Interviewer: What stands out at this site on the VRR-NUC domain-containing protein from Alphaproteobacteria?

Designer: A methionine, the site's only strand residue, set among helices and loops. All the structures and binding effects here are computed, with a model's interface score standing in for measurement.

Interviewer: The target sequence is: MSFRVLDALPALVHRFGETVNKVPDDRNGRLGLENKKVMGFKTGGGKAIGLDVYPANLDCVRLWIEPPAPPPMAGIILLEPKKCADLRRRELSALADAKGIYIEAKSRTAFEALLEWYS

The starting minibinder, our first template, is: GLYVIEIEFKGKTVYVFVRYSAERNTLKIIPVLPTEDLSDKEIFEVRKLVYDMFKNEKEELVSLMEQV

A model of the two together, with the target as the first chain:
Amino acid sequence: MSFRVLDALPALVHRFGETVNKVPDDRNGRLGLENKKVMGFKTGGGKAIGLDVYPANLDCVRLWIEPPAPPPMAGIILLEPKKCADLRRRELSALADAKGIYIEAKSRTAFEALLEWYS
Amino acid sequence: GLYVIEIEFKGKTVYVFVRYSAERNTLKIIPVLPTEDLSDKEIFEVRKLVYDMFKNEKEELVSLMEQV
Repeated sequence: MSFRVLDALPALVHRFGETVNKVPDDRNGRLGLENKKVMGFKTGGGKAIGLDVYPANLDCVRLWIEPPAPPPMAGIILLEPKKCADLRRRELSALADAKGIYIEAKSRTAFEALLEWYS
Repeated sequence: GLYVIEIEFKGKTVYVFVRYSAERNTLKIIPVLPTEDLSDKEIFEVRKLVYDMFKNEKEELVSLMEQV
């Protein structure tokens, strides 16, 4: 059973509520912004999370979190730092310009453990 | 509850996450997640398509929802 963005996104919504991304409302016209490459969230402690939703990465779960890097955890892989302009939004700027720790969570169990640690 | 709808748009698979309440008769799109890049205009068109289906073809739209 693969663990993908489609599996991780509901978990983030359940834990942290609505994304910080601006979402257009077509009833009164467009705002011009949408989920481009990052779905952003804030934890209860005010820390940023960015879920990588770039189309080529939908078949895995990669995300940015604020430093420091997590301790070694089963199923959590630290990846090379990655820049993404979408992280420059005010709500996610702690992750911008490769300041965020870029990681892959290989399973639901690993992902949930990471979020429990990070909260 | 939270649901995902898989649709085909201009030959590309697109996942649309929605918060839907049958009791309140409300639908809100959370994100549109295309499997291949779509422009801002195309993403807006996908959003409009889903909201129009909710208004005019609600039973069909609900039949496509998978709870997540």

The first round pairs Y15→S with I30→M in the binder. What happens?

Designer: Y15 rests against the target's L6, while I30 only grazes its V23. The pair is predicted to be strongly deleterious, and the model cannot place the binder reliably. Serine may be too small to cover L6, but either replacement could be responsible.

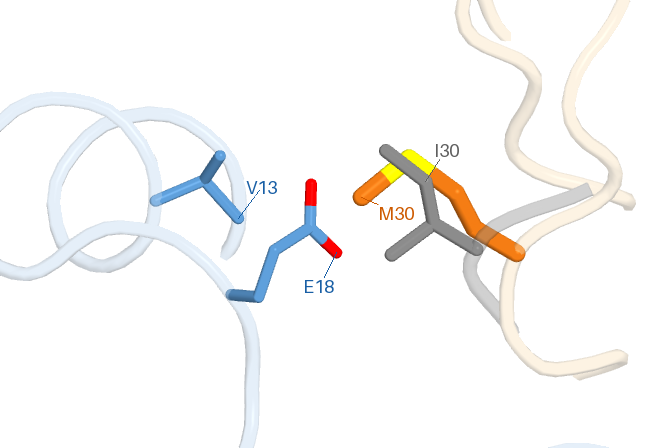
I30→M is overlaid on the earlier pose near target V13 and E18, with the old side chain gray, the new one orange and target residues blue. The close-ups each come from a single predicted structure, whose polar contacts are dashed; a bond that most other predictions lack is treated as absent in the text.

Interviewer: What about F17→E?

Designer: F17, on the binder's second strand, lies across the target's L6, L9 and P10. The variant is far inferior by the score. No dependable pose emerges, probably because a charged carboxylate is a poor substitute for a ring on that nonpolar surface.

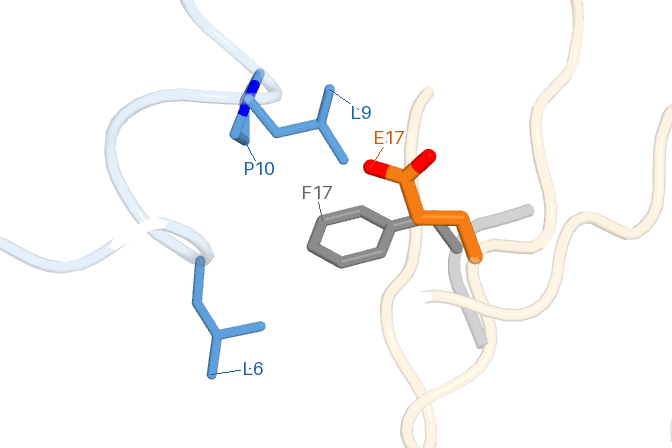
F17→E is overlaid on the earlier pose beside target L6, L9 and P10.

Interviewer: And T35→I with D40→N?

Designer: The binder's T35 brushes target P55 and L58, and its D40 forms a salt bridge with target K36. This round is predicted to be very deleterious. I35 skims L58, and N40 has only faint contact with K36 and its neighbors. The pose shifts: binder K28 and I30 meet target E18, and R47 meets target V23, but R19 loses its bridge to E18 and R47 its bonds to target P24 and E34. The lost charge may contribute, though the replacements cannot be separated.

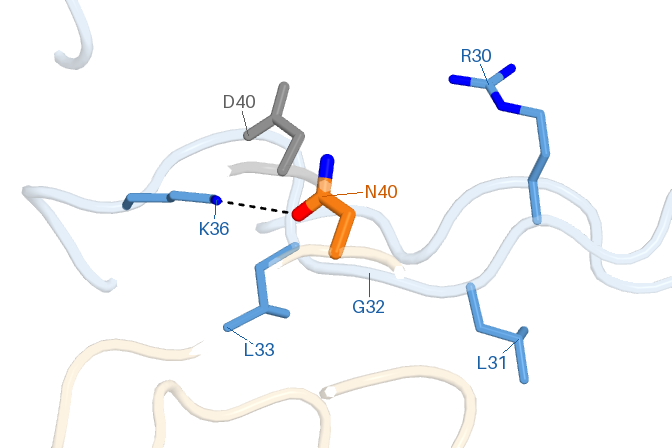
D40→N is shown with target R30, L31, G32, L33 and K36.

Interviewer: How does T35→M do alone?

Designer: Threonine sits in a loop, at the fringe of target P55 and L58. Methionine comes out inferior by the score. It touches the same residues just as lightly, so the contacts do not explain the drop.

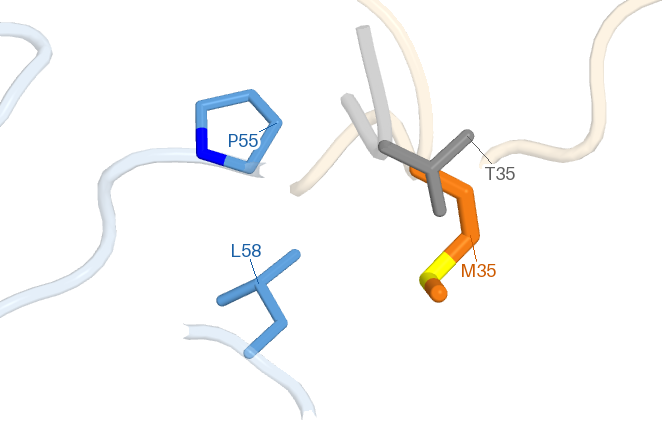
T35→M is shown with target P55 and L58.

Interviewer: What does K55→D do?

Designer: K55, on the binder's helix, has no lasting contact with the target. The replacement is predicted to be beneficial and joins the template. D55 forms a salt bridge with target R27. The gain may come from that pairing, from removing a positive charge near the arginine, or both.

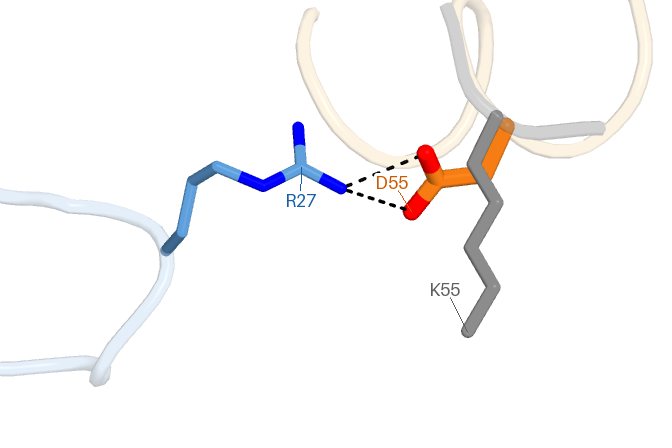
K55→D is shown with target R27.

Interviewer: Then F17→L together with L38→K?

Designer: F17 spans target L6, L9 and P10, and the backbone of binder L38 hydrogen-bonds to target K36. By the score, the pair is much inferior. L17 keeps only L9, and K38 makes no steady contact. Reduced nonpolar coverage and the lost bond are both plausible causes.

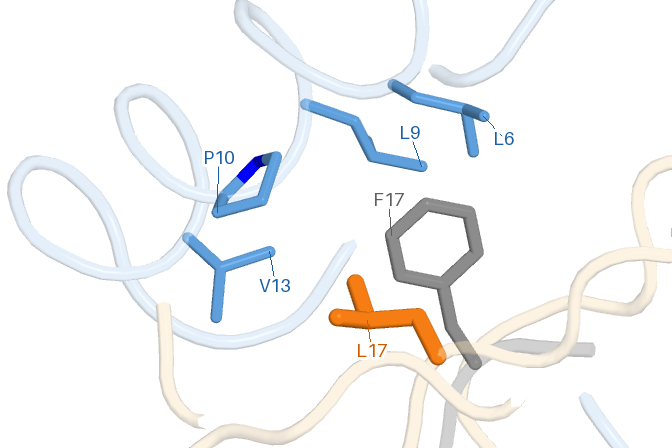
F17→L is shown with target L6, L9, P10 and V13.

Interviewer: Threonine is shaped much like valine. What comes of V32→T?

Designer: V32, on the binder's third strand, makes a backbone hydrogen bond to target E34. The change is predicted to be deleterious. T32 still hydrogen-bonds to E34, so the contacts offer no clear reason. Perhaps the hydroxyl costs more to take out of water than it repays.

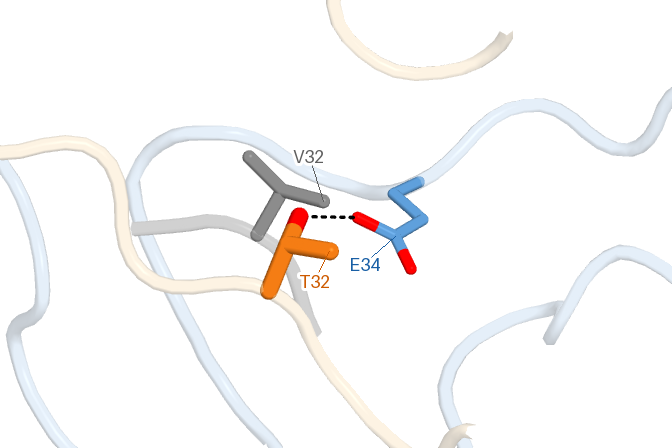
V32→T is shown with target E34.

Interviewer: How about I29→F with L38→E?

Designer: I29 just reaches target V23, and L38 has its backbone bond to target K36. Together they are predicted to be highly deleterious. The binder's placement becomes uncertain, leaving no contacts to trust. Both variants that put a charge at 38 do badly, but each carries another replacement, so that is only a suspicion.

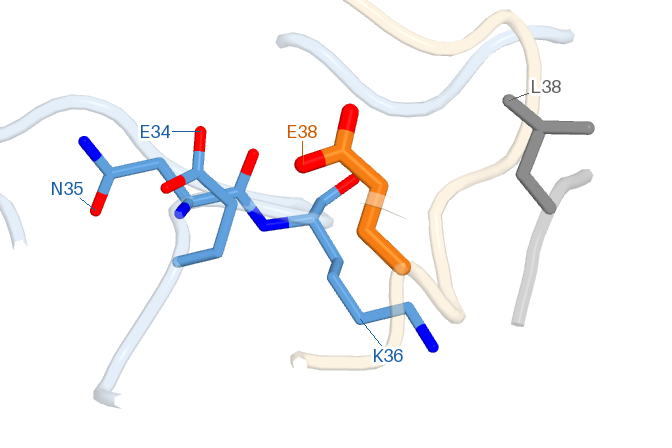
L38→E is overlaid on the earlier pose near target E34, N35 and K36.

Interviewer: And F17→Y combined with I30→A?

Designer: F17 covers target L6, L9 and P10, while I30 lightly touches target V23 and E34. The result is far inferior to the template by the score. Y17 keeps L9 and P10 and hydrogen-bonds to the backbone of L6, while A30 loses contact. Binder P31 also picks up target V13 and T19, and binder L33 picks up V5. Added contacts evidently guarantee nothing, and the cost could lie with the hydroxyl or the shortened side chain.

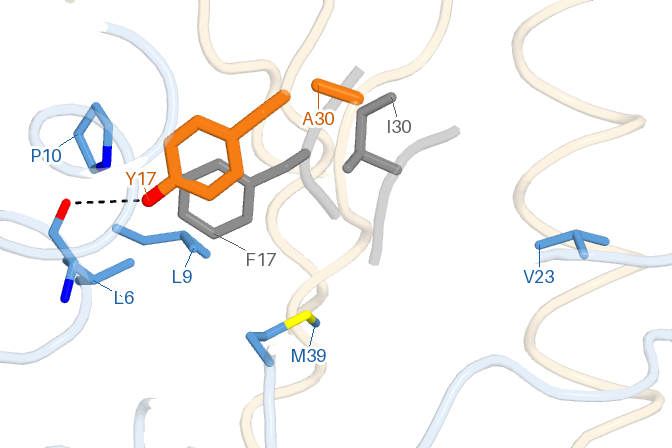
F17→Y and I30→A are shown with target L6, L9, P10, V23 and M39.

Interviewer: What about V4→R and P31→A?

Designer: V4 has no consistent target contact, and P31 sits against target L9 and M39, that strand methionine. The pair is superior by the score, and both enter the template. R4 grazes target L6, while A31 keeps M39 and lets go of L9. Alanine may suit a strand better than proline, which lacks a backbone NH, but neither replacement is tested alone.

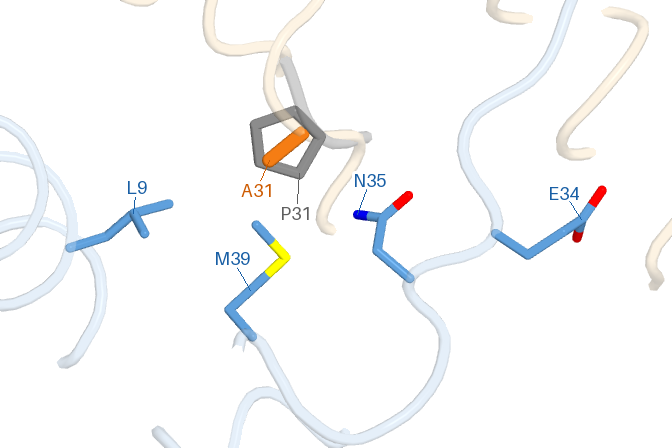
P31→A is shown with target L9, E34, N35 and M39.

Interviewer: On that template, what does F17→L do with D40→A?

Designer: F17 still lies over target L6, L9 and P10, and D40 pairs with target K36. The prediction is deleterious. Leucine again holds only L9, A40 merely brushes target L31 and K36, and binder D37 loses a hydrogen bond to target Y54. Leucine probably covers too little, though the missing acid may also count.

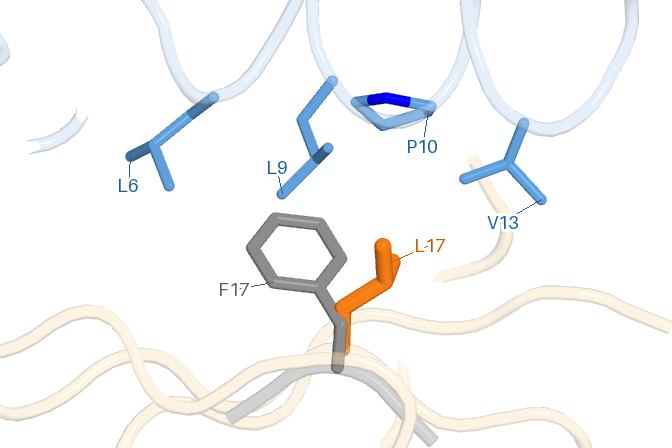
F17→L is shown with target L6, L9, P10 and V13.

Interviewer: And P34→A?

Designer: P34 makes glancing contact with target P55 and L58. Its replacement is predicted to be neutral, so the template stays. A34 keeps those light contacts. Binder I43 gains target K36 while D37 loses target Y54, changes that may offset each other.

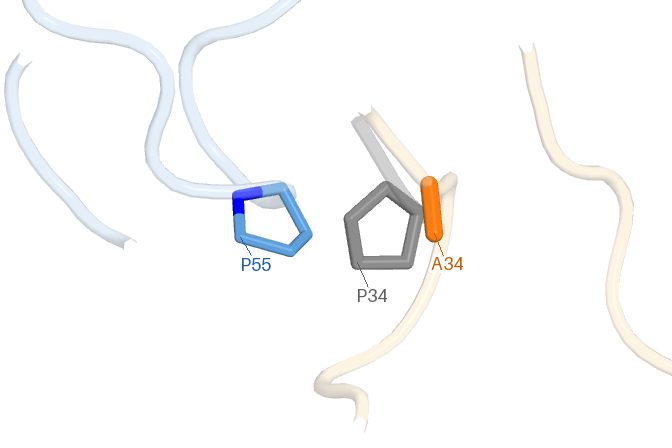
P34→A is shown with target P55.

Interviewer: What happens with A22→P?

Designer: A22 sits in a binder loop without a steady target partner. The score is essentially unchanged, and alanine stays. Proline finds no partner either, and the loop seems to tolerate its rigidity.

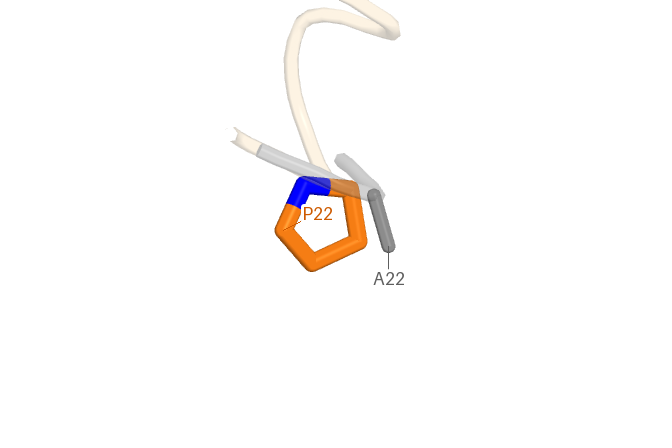
A22→P is shown, with no target residue close enough to draw.

Interviewer: How does Y15→V fare?

Designer: The tyrosine leans on target L6. Valine is predicted to be strongly deleterious, although it still contacts L6. With no other replacement involved, this suggests that touching the leucine is not enough, and that the large ring supplies coverage or support that a short side chain cannot.

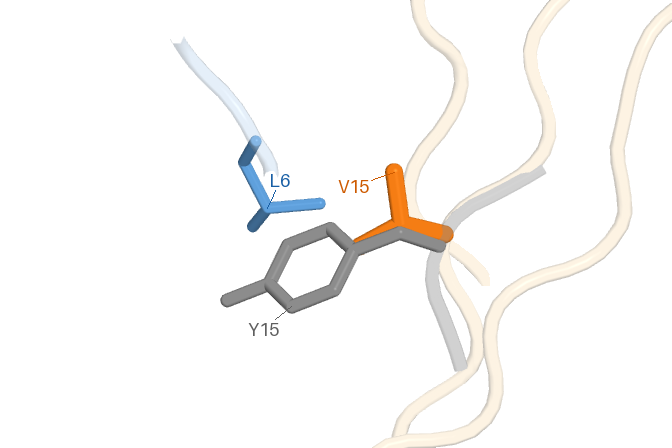
Y15→V is shown with target L6.

Interviewer: What of K28→A with F54→R?

Designer: K28 forms a salt bridge with target E18, and F54 skims target R27. The combination is predicted to be neutral and is not carried forward. A28 loses contact, R54 only skims R27, and binder D55 loses its bridge to R27. So those bridges look dispensable here, unless something unseen compensates. The earlier gain at 55 may owe more to charge in general than to one pairing.

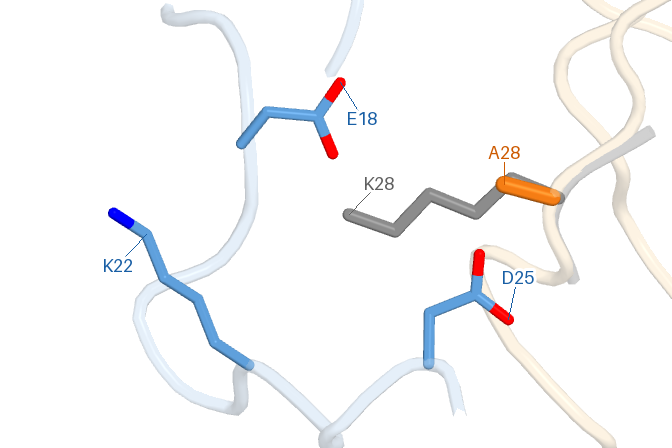
K28→A is shown with target E18, K22 and D25.

Interviewer: And Y15→H alongside I29→Y?

Designer: Y15 meets target L6, and in this template I29 has no stable contact. The score rates the variant inferior. H15 still meets L6 and Y29 settles against target V23, but binder D37 loses its bond to target Y54. A smaller, more polar ring may serve less well at 15, though Y29 could share the blame.

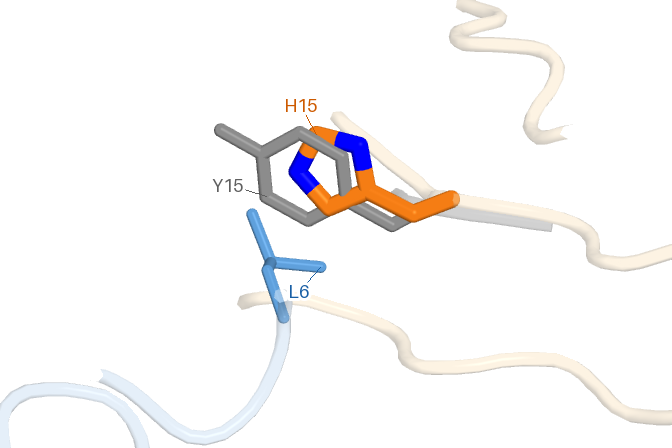
Y15→H is shown with target L6.

Interviewer: What do D40→E and Y51→F do together?

Designer: D40 bridges to target K36, and Y51 lies against target R27. The predicted effect is neutral, leaving the template as it is. E40 is only loosely in touch with K36, and F51 grazes target D26. Neither that salt bridge nor the hydroxyl appears essential. This variant keeps an acid at 40, unlike the poorer ones, which hints that the charge matters.

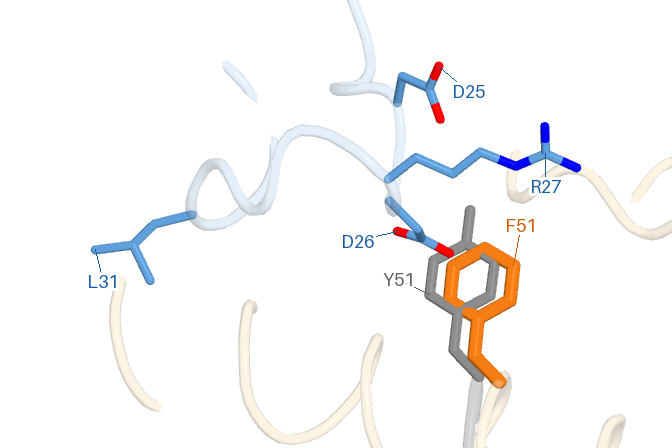
Y51→F is shown with target D25, D26, R27 and L31.

Interviewer: What about L33→A?

Designer: The binder's L33 nestles against target L9 and V53. Shortening it is predicted to be severely deleterious. The model no longer settles on a trustworthy pose, likely because a methyl group cannot fill the space between those nonpolar residues.

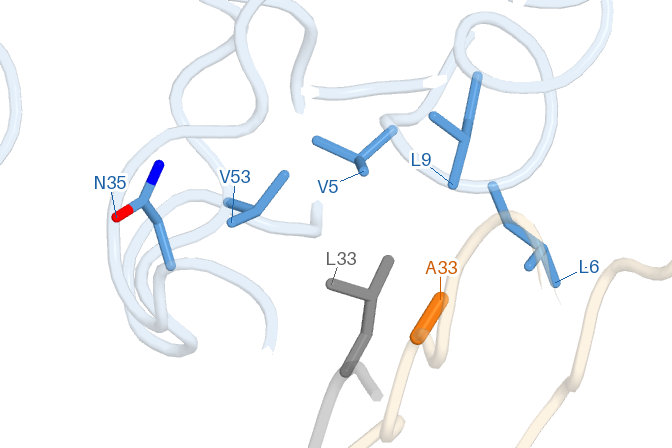
L33→A is shown with target V5, L6, L9, N35 and V53.

Interviewer: And F44→Y?

Designer: F44, on the binder's helix, rests on target L31. Tyrosine is neither superior nor inferior by the score, so phenylalanine remains. Y44 keeps L31 and adds target N28 and G29, suggesting room for a hydroxyl but little reward for it.

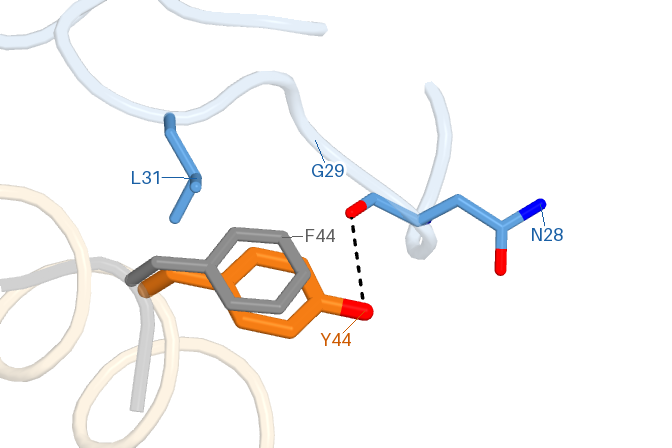
F44→Y is shown with target N28, G29 and L31.

Interviewer: Which design comes out best overall?

Designer: The template carrying V4→R, P31→A and K55→D. It is far superior to the start by the score, and its interface is predicted with confidence.

Its sequence is: GLYRIEIEFKGKTVYVFVRYSAERNTLKIIAVLPTEDLSDKEIFEVRKLVYDMFDNEKEELVSLMEQV

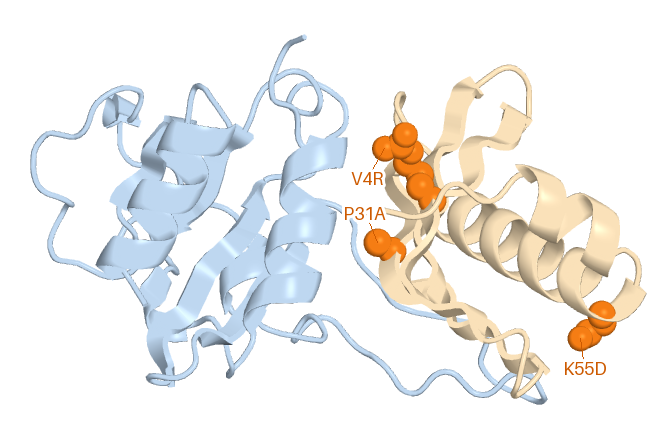
The final complex has the target in pale blue and the binder in pale orange, with orange spheres marking the side chains at 4, 31 and 55 that differ from the start.

Interviewer: So what does this target want from a binder?

Designer: The predictions favor large side chains from the binder's strands over the target's nonpolar patch: tyrosine at 15 against L6, phenylalanine at 17 across L6, L9 and P10, and leucine at 33 against L9 and V53. Binder L2 and V68 extend that coverage around target P10, and R19 pairs with target E18, though none of these is tested. Alanine at 31, against target M39, is favored in company with arginine at 4.

Along the binder's helix, the predictions favor aspartate over lysine at 55, near target R27, and perhaps an acid at 40, near target K36. Either phenylalanine or tyrosine seems acceptable at 44 and 51, and individual salt bridges appear less important than the nonpolar core.

They argue against shrinking 15 or 33, putting glutamate at 17, or using threonine at 32 or methionine at 35. Less certainly, they also discourage leucine or tyrosine at 17 and a charge at 38.